# A helical minibinder on the strand and helices of acyl-coenzyme A thioesterase 13

The surface covered by the binder on acyl-coenzyme A thioesterase 13 comprised a strand, adjoining helices and a rim of polar loops. The binder, 64 residues long, met it with helices 1 and 3. All structures and binding outcomes here were computed, with no affinity measurements behind them.

Target sequence: MVDYDIDSDGIGFAKKRLEELSQGRRLINDIGSLSLEGLQIVRIQRGSILCNLVVPEHLADHSSGNWHVGAMTTLIDLVGGLTLVSSTGRWARYTVTVNLSVSFLSTVKIGEEVEIEAKVLDRRGKLSSTIVEVRRKENTEMVALGKQWISQVKVDRSQPSRSKL

Starting binder: SDPGFFAEQKEKLNQAVKDARKDKEKAKKELKRLLKEVNERANESIRRTFKAWVDFAIEYIDRN

Predicted starting complex, target first:
Amino acid sequence: MVDYDIDSDGIGFAKKRLEELSQGRRLINDIGSLSLEGLQIVRIQRGSILCNLVVPEHLADHSSGNWHVGAMTTLIDLVGGLTLVSSTGRWARYTVTVNLSVSFLSTVKIGEEVEIEAKVLDRRGKLSSTIVEVRRKENTEMVALGKQWISQVKVDRSQPSRSKL
Amino acid sequence: SDPGFFAEQKEKLNQAVKDARKDKEKAKKELKRLLKEVNERANESIRRTFKAWVDFAIEYIDRN
Repeated sequence: MVDYDIDSDGIGFAKKRLEELSQGRRLINDIGSLSLEGLQIVRIQRGSILCNLVVPEHLADHSSGNWHVGAMTTLIDLVGGLTLVSSTGRWARYTVTVNLSVSFLSTVKIGEEVEIEAKVLDRRGKLSSTIVEVRRKENTEMVALGKQWISQVKVDRSQPSRSKL
Repeated sequence: SDPGFFAEQKEKLNQAVKDARKDKEKAKKELKRLLKEVNERANESIRRTFKAWVDFAIEYIDRN
């Protein structure tokens, strides 16, 4: 079911990919699917994605009972990357993350709901940046902020996709 | 710093998690090696990000 087309619908691709990841159990040994299980897409627009997540128990850091920062980081990376795809119509297999920085500002307990809002921040030649805000839905407190720089790689028939995480 | 380094380490992390199906201990060794390399070459924010990922990946491997 892969639609390979240079002019493909970036919003449609991002939606499909997020829906697949939100299923959690469809991708074998995919840490991305584990981390995004239960994700609810609120809105996808060109260069902008808003999601909600009620943090599920299987993403607990068992030492604290909090949402594991590794799962949070995975979510930020994937949502940020797909937000760029929604803007450019570029296939994720032609982009790579060159920098991801996450500020962890507060903890989130299992069962709490968060909003995840991602936007394309800037584009400069082959480099693009996205910002992902994670906020506690109850009071809009920012709990994490991710900044990501993404590079477009040359199209090469021998290069496999790097979007699977 | 090196723009390709983060992407390479991320790809290697994903491969190690995938390879854990064959050999969990080898995969965990590789994850620890990747984190050591990141700790030596990356800024503090990236080091914290990768540590979070590696810790989560190891926990995932141990449970599956």

In the starting model, binder P3, F6 and A7 lay along target V96 to V98, and binder K10 formed a salt bridge with target D77. On binder helix 3, W53 and F56 rested against the target's helices, while Y60 and R63 reached its loops. Each candidate was made from, and compared with, the best design so far, called the reference. Mutations always refer to the binder.

## The polar contacts of helices 1 and 3

When K10R was introduced, the predicted verdict was essentially no change in binding. Arginine kept the salt bridge to target D77 and added a hydrogen bond to T97, suggesting that either positive side chain could serve. The starting design remained the reference.

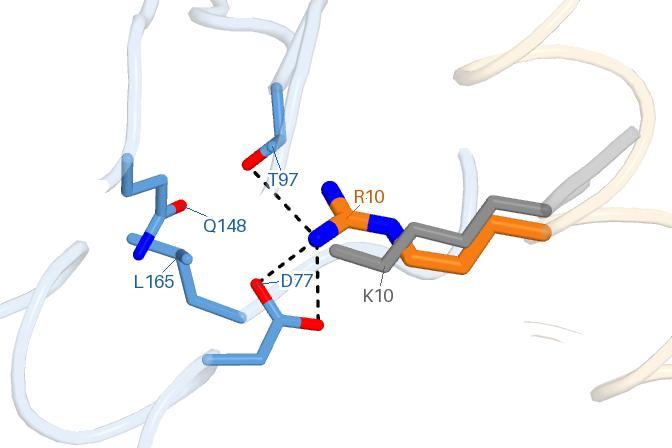
K10R near target D77 and T97, with the old side chain in gray, the new one in orange and target residues in blue. Throughout, dashed lines are the polar contacts of just the one model drawn; the discussion ignores those that don't recur across predictions.

The binder bearing R21Y was predicted to engage the target about as tightly as the reference. Arginine had rested against target N29, whereas tyrosine found no stable partner, so that contact appeared dispensable.

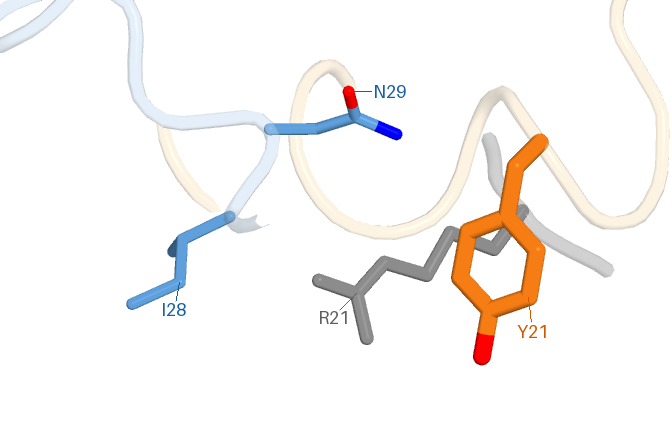
R21Y beside target I28 and N29.

Swapping in K10Y, A57E and E59R gave a far weaker predicted binder. It could not be placed reliably on the target. Losing the charge paired with target D77, or putting a carboxylate near the hydrophobic I31, could have contributed, but the effects were inseparable.

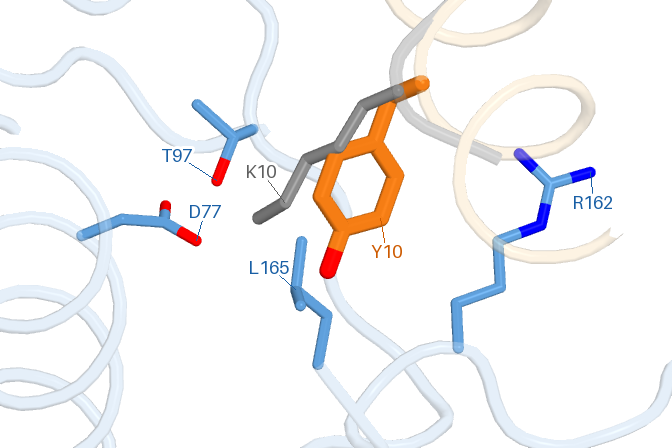
K10Y overlaid on the reference pose, near target D77 and T97.

With D55H, predicted binding held steady. Both aspartate and histidine only grazed target H68, consistent with a peripheral position.

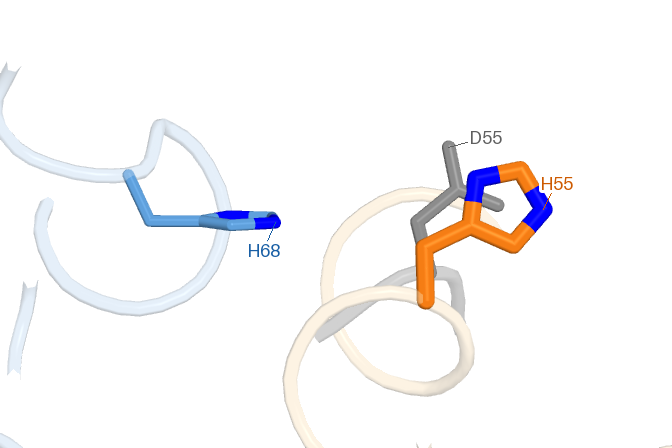
D55H beside target H68.

The combination of R21H, F56N and E59P was flagged for a large predicted loss of affinity. No dependable pose emerged. Binder F56 had occupied a pocket lined by target I31, L34, L59, H68, G70 and A71, which a small, polar asparagine would probably fill poorly. Proline could also have distorted helix 3.

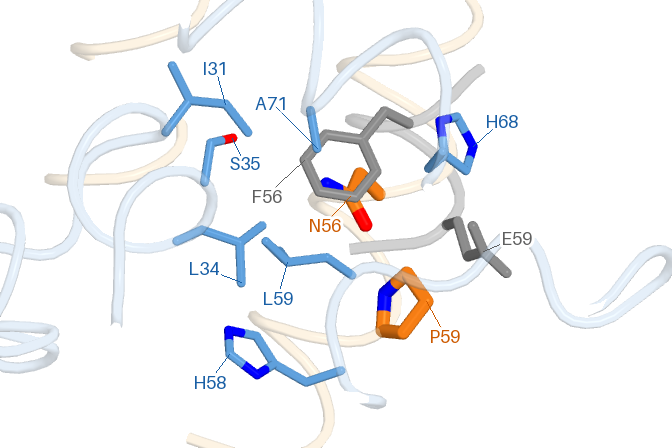
F56N and E59P among target I31, L34, L59 and H68.

## Helix 1 and the loop around target N29

With K18R in place, the binder was predicted to outbind the reference. Lysine had made no lasting contact, whereas arginine lay against target N29, perhaps helped by its longer reach and flat guanidinium group. Binder R21 lost its hold on that residue, while binder N14 and E59 gained hydrogen bonds to the backbone of target I31 and H62, respectively. This candidate became the reference.

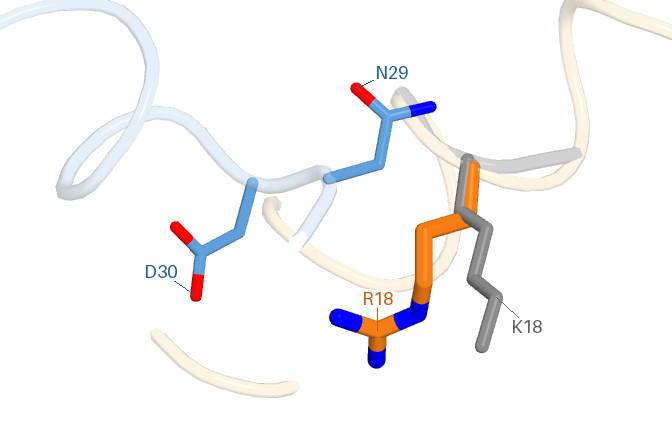
K18R near target N29 and D30, with the earlier binder overlaid on the candidate's pose.

When A7K, R18I and Y60F were introduced, the computed verdict was impaired binding. Lysine made closer contact with target V96, and phenylalanine preserved the packing on target L34, but isoleucine scarcely reached target N29. That weakened contact was a plausible cause, although it was not tested alone.

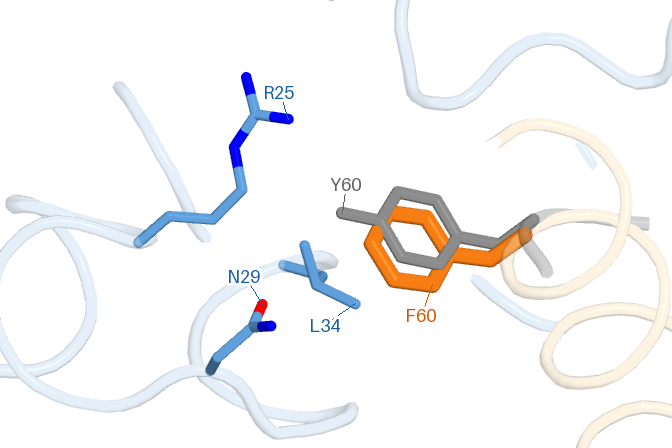
Y60F near target R25, N29 and L34.

The binder bearing G4L, E11R and R21Q was predicted to engage the target more tightly than the reference. The contacts offered little explanation: leucine newly brushed target R162, position 11 still had no steady partner, and position 21 still only skimmed target N29. All three mutations were carried forward.

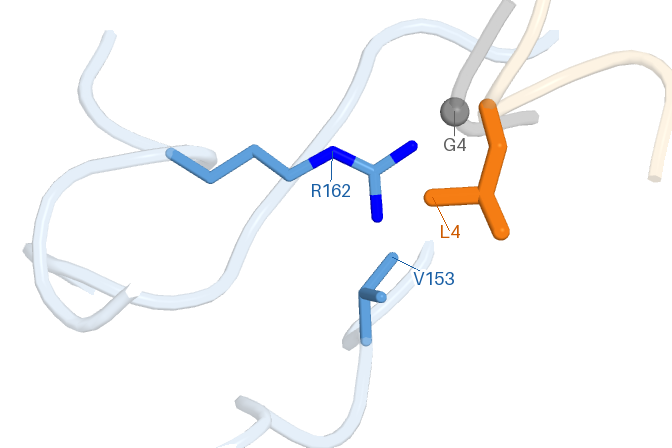
G4L near target V153 and R162.

## The strand around target N99 and L100

Swapping in S45G left predicted binding much like that of the reference. Serine had formed hydrogen bonds to target N99 and the L100 backbone. Glycine made only glancing contact with both, so those bonds seemed inessential.

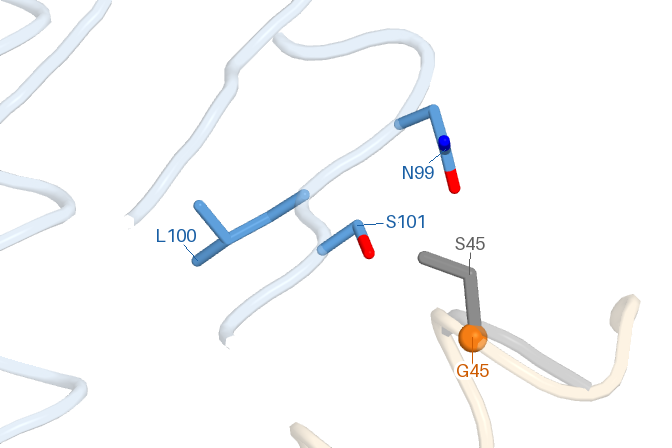
S45G beside target N99, L100 and S101.

With E8L, L13V and T49S, predicted binding weakened sharply. Position 8 stayed off the interface. Serine kept the hydrogen bond to the target L100 backbone but packed against L100 instead of T73. The shorter valine hardly reached target I31, which also lost its contact with binder W53. Reduced hydrophobic packing may have been responsible, though no single mutation could be blamed.

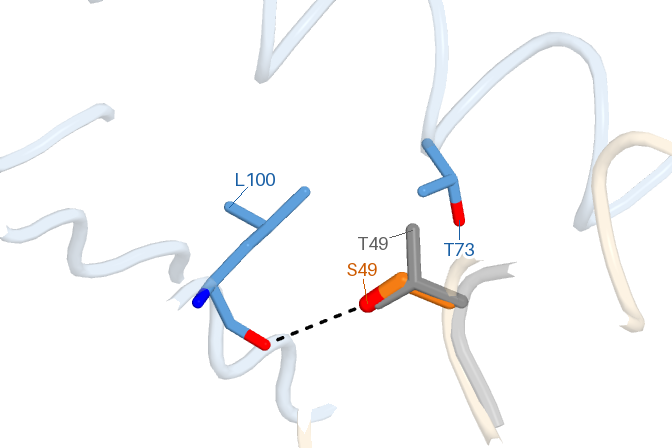
T49S near target T73 and L100.

N43Y was flagged for a predicted loss of affinity. This binder loop position gave up its faint contact with target N99, and binder S45 lost its hydrogen bond to the target L100 backbone. Because S45G had been tolerated, that bond alone was an unlikely explanation.

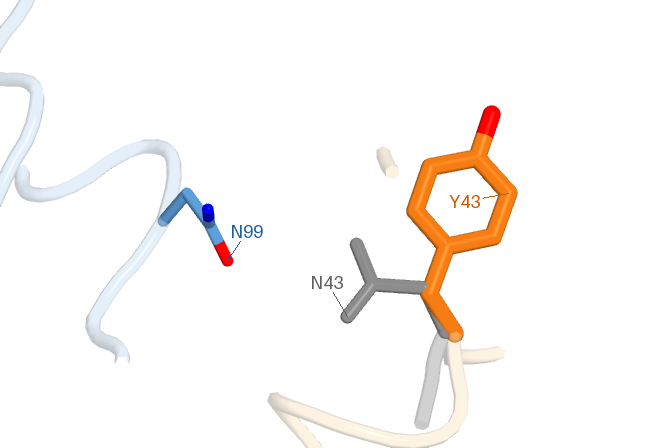
N43Y near target N99.

## The aromatic face of helix 3

With F56Y in place, the modelled binder fell far short of the reference. The ring still met target H68, G70 and A71 but exchanged L59 for I31, and binder W53 lost its own contact with target I31. The largely nonpolar pocket probably accommodated the added hydroxyl poorly.

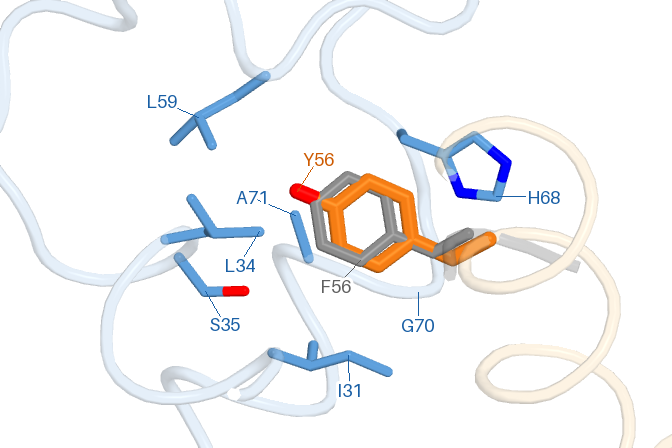
F56Y among target I31, L59, H68, G70 and A71.

When K10M, Q21K and Y60V were introduced, the predicted verdict was severe impairment. Methionine could not maintain the salt bridge to target D77, and lysine at position 21 found no stable partner. Valine still met target L34 but lacked tyrosine's hydrogen bond to R25. Packing elsewhere was both gained and lost, so the missing polar contacts were only one possible cause.

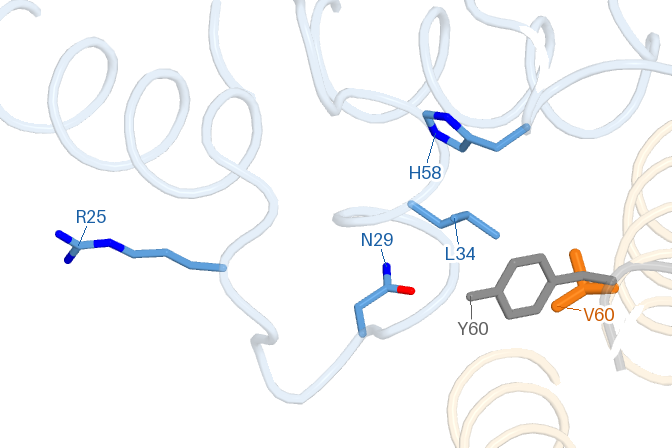
Y60V near target R25, L34 and H58.

The binder bearing W53V was predicted to hold the target more tightly than the reference did. Tryptophan had contacted target I31, G70, T73, T74 and D77, with a hydrogen bond to T74. Valine kept only I31 and T73, while binder I46 gained packing against target N99. A compact hydrophobic side chain may have let helix 3 seat more comfortably. W53V was carried forward.

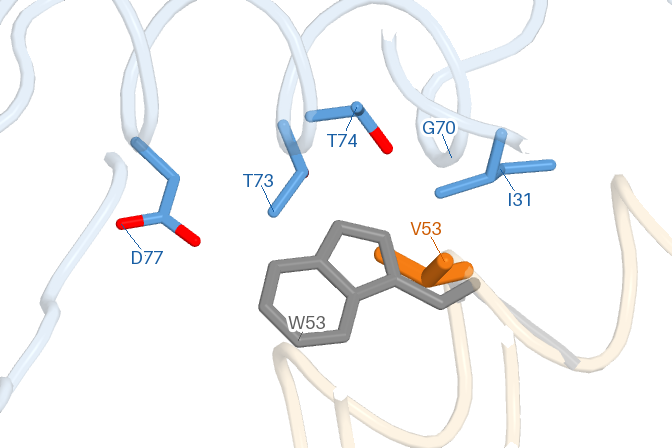
W53V among target I31, T73, T74 and D77.

## The flanks along the target's strand and helices

Swapping in L4Q, A7Q and R11F produced a binder predicted to match the reference. Binder Q7 packed against target V96 more fully than alanine had, and binder P3 gained target V98, while positions 4 and 11 made only marginal contact. The extra strand coverage brought no evident benefit and was not retained.

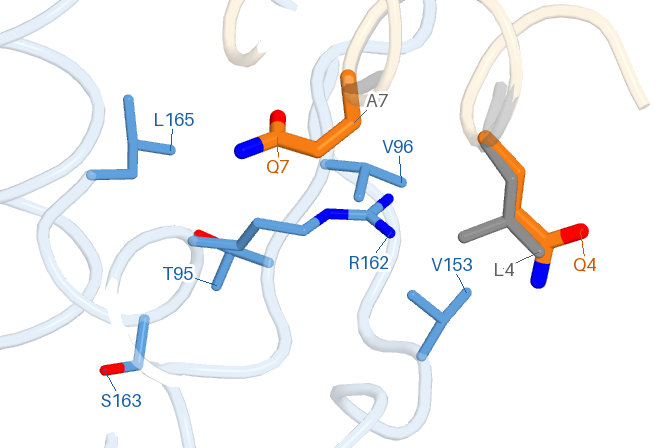
A7Q and L4Q near target V96, V153 and R162.

With L4I, E8A and I46R, computed binding was about unchanged. Positions 4 and 8 stayed peripheral. Arginine traded isoleucine's packing on target N99 for light contact along the strand, and binder F6 and S45 lost interactions with target T97 and N99, respectively. This edge again appeared forgiving.

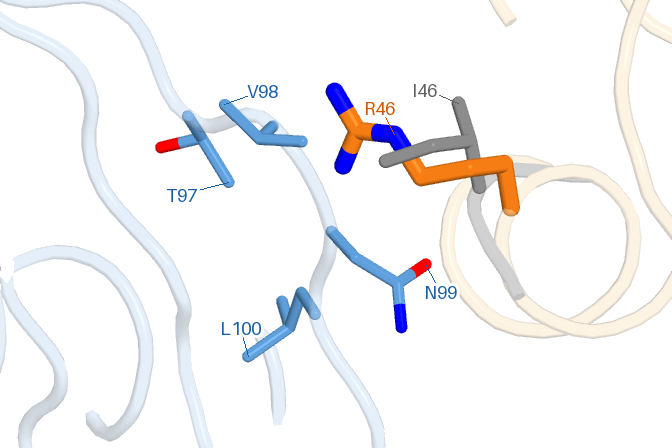
I46R along target T97 to L100.

Together, N14K, A52W and E59N were flagged for a steep drop in expected affinity. The candidate had no trustworthy pose. In the reference, binder N14 had hydrogen-bonded to the target I31 backbone, and binder E59 to target H62 and H68. Binder A52 had sat against target V69, where tryptophan may have been too bulky, but any of the three could have contributed.

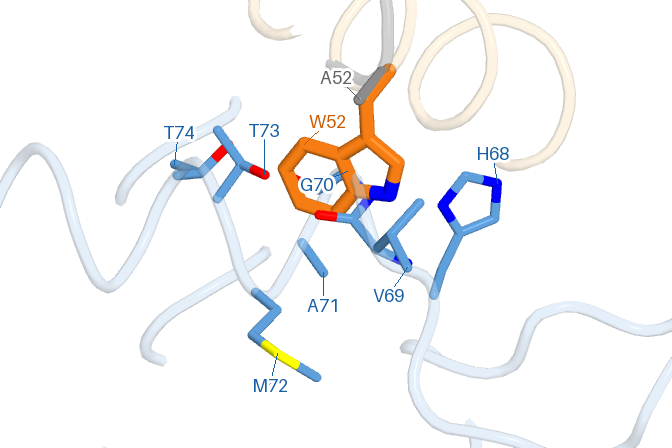
A52W overlaid on the reference pose, near target V69, G70 and T73.

With L13E in place, the binder was predicted to underperform the reference. Leucine had packed against target I31, which glutamate only brushed. In keeping with the earlier candidate containing L13V, this suggested a need for a nonpolar side chain of sufficient reach.

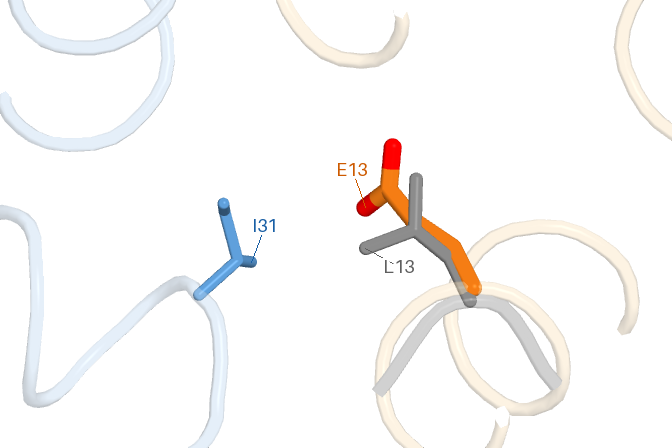
L13E beside target I31.

## The interface as a whole

The best design carried G4L, E11R, K18R, R21Q and W53V. It was predicted to bind far better than the starting design, with a confidently modelled interface.

Final binder: SDPLFFAEQKRKLNQAVRDAQKDKEKAKKELKRLLKEVNERANESIRRTFKAVVDFAIEYIDRN

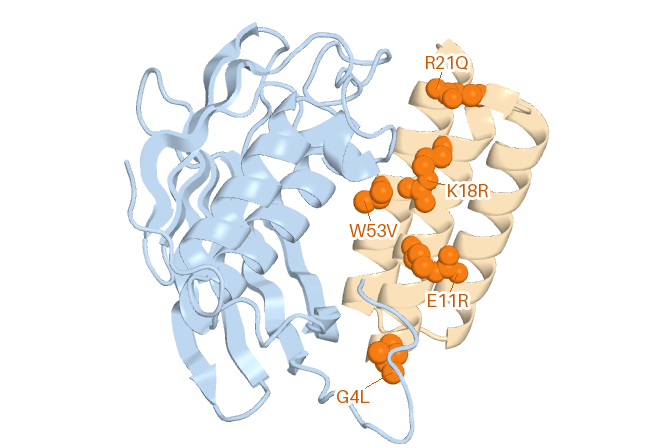
The final complex, with the target in pale blue, the binder in pale orange and side chains that differ from the start as orange spheres.

The predictions favored a hydrophobic center around target I31, built from binder leucine at 13, valine rather than tryptophan at 53, and phenylalanine at 56. Around it, they favored lysine or arginine at 10, opposite target D77, and arginine at 18, although its contact with target N29 did not persist in the final model. Keeping binder N14, T49, A52, E59 and Y60 also appeared prudent, on the weaker evidence of combined mutations.

Binder positions 21, 45, 46 and 55 tolerated substitution. The predictions disfavored a carboxylate at 13 and tyrosine at 43 or 56 and, less certainly, a neutral residue at 10, bulk at 52 or proline within helix 3.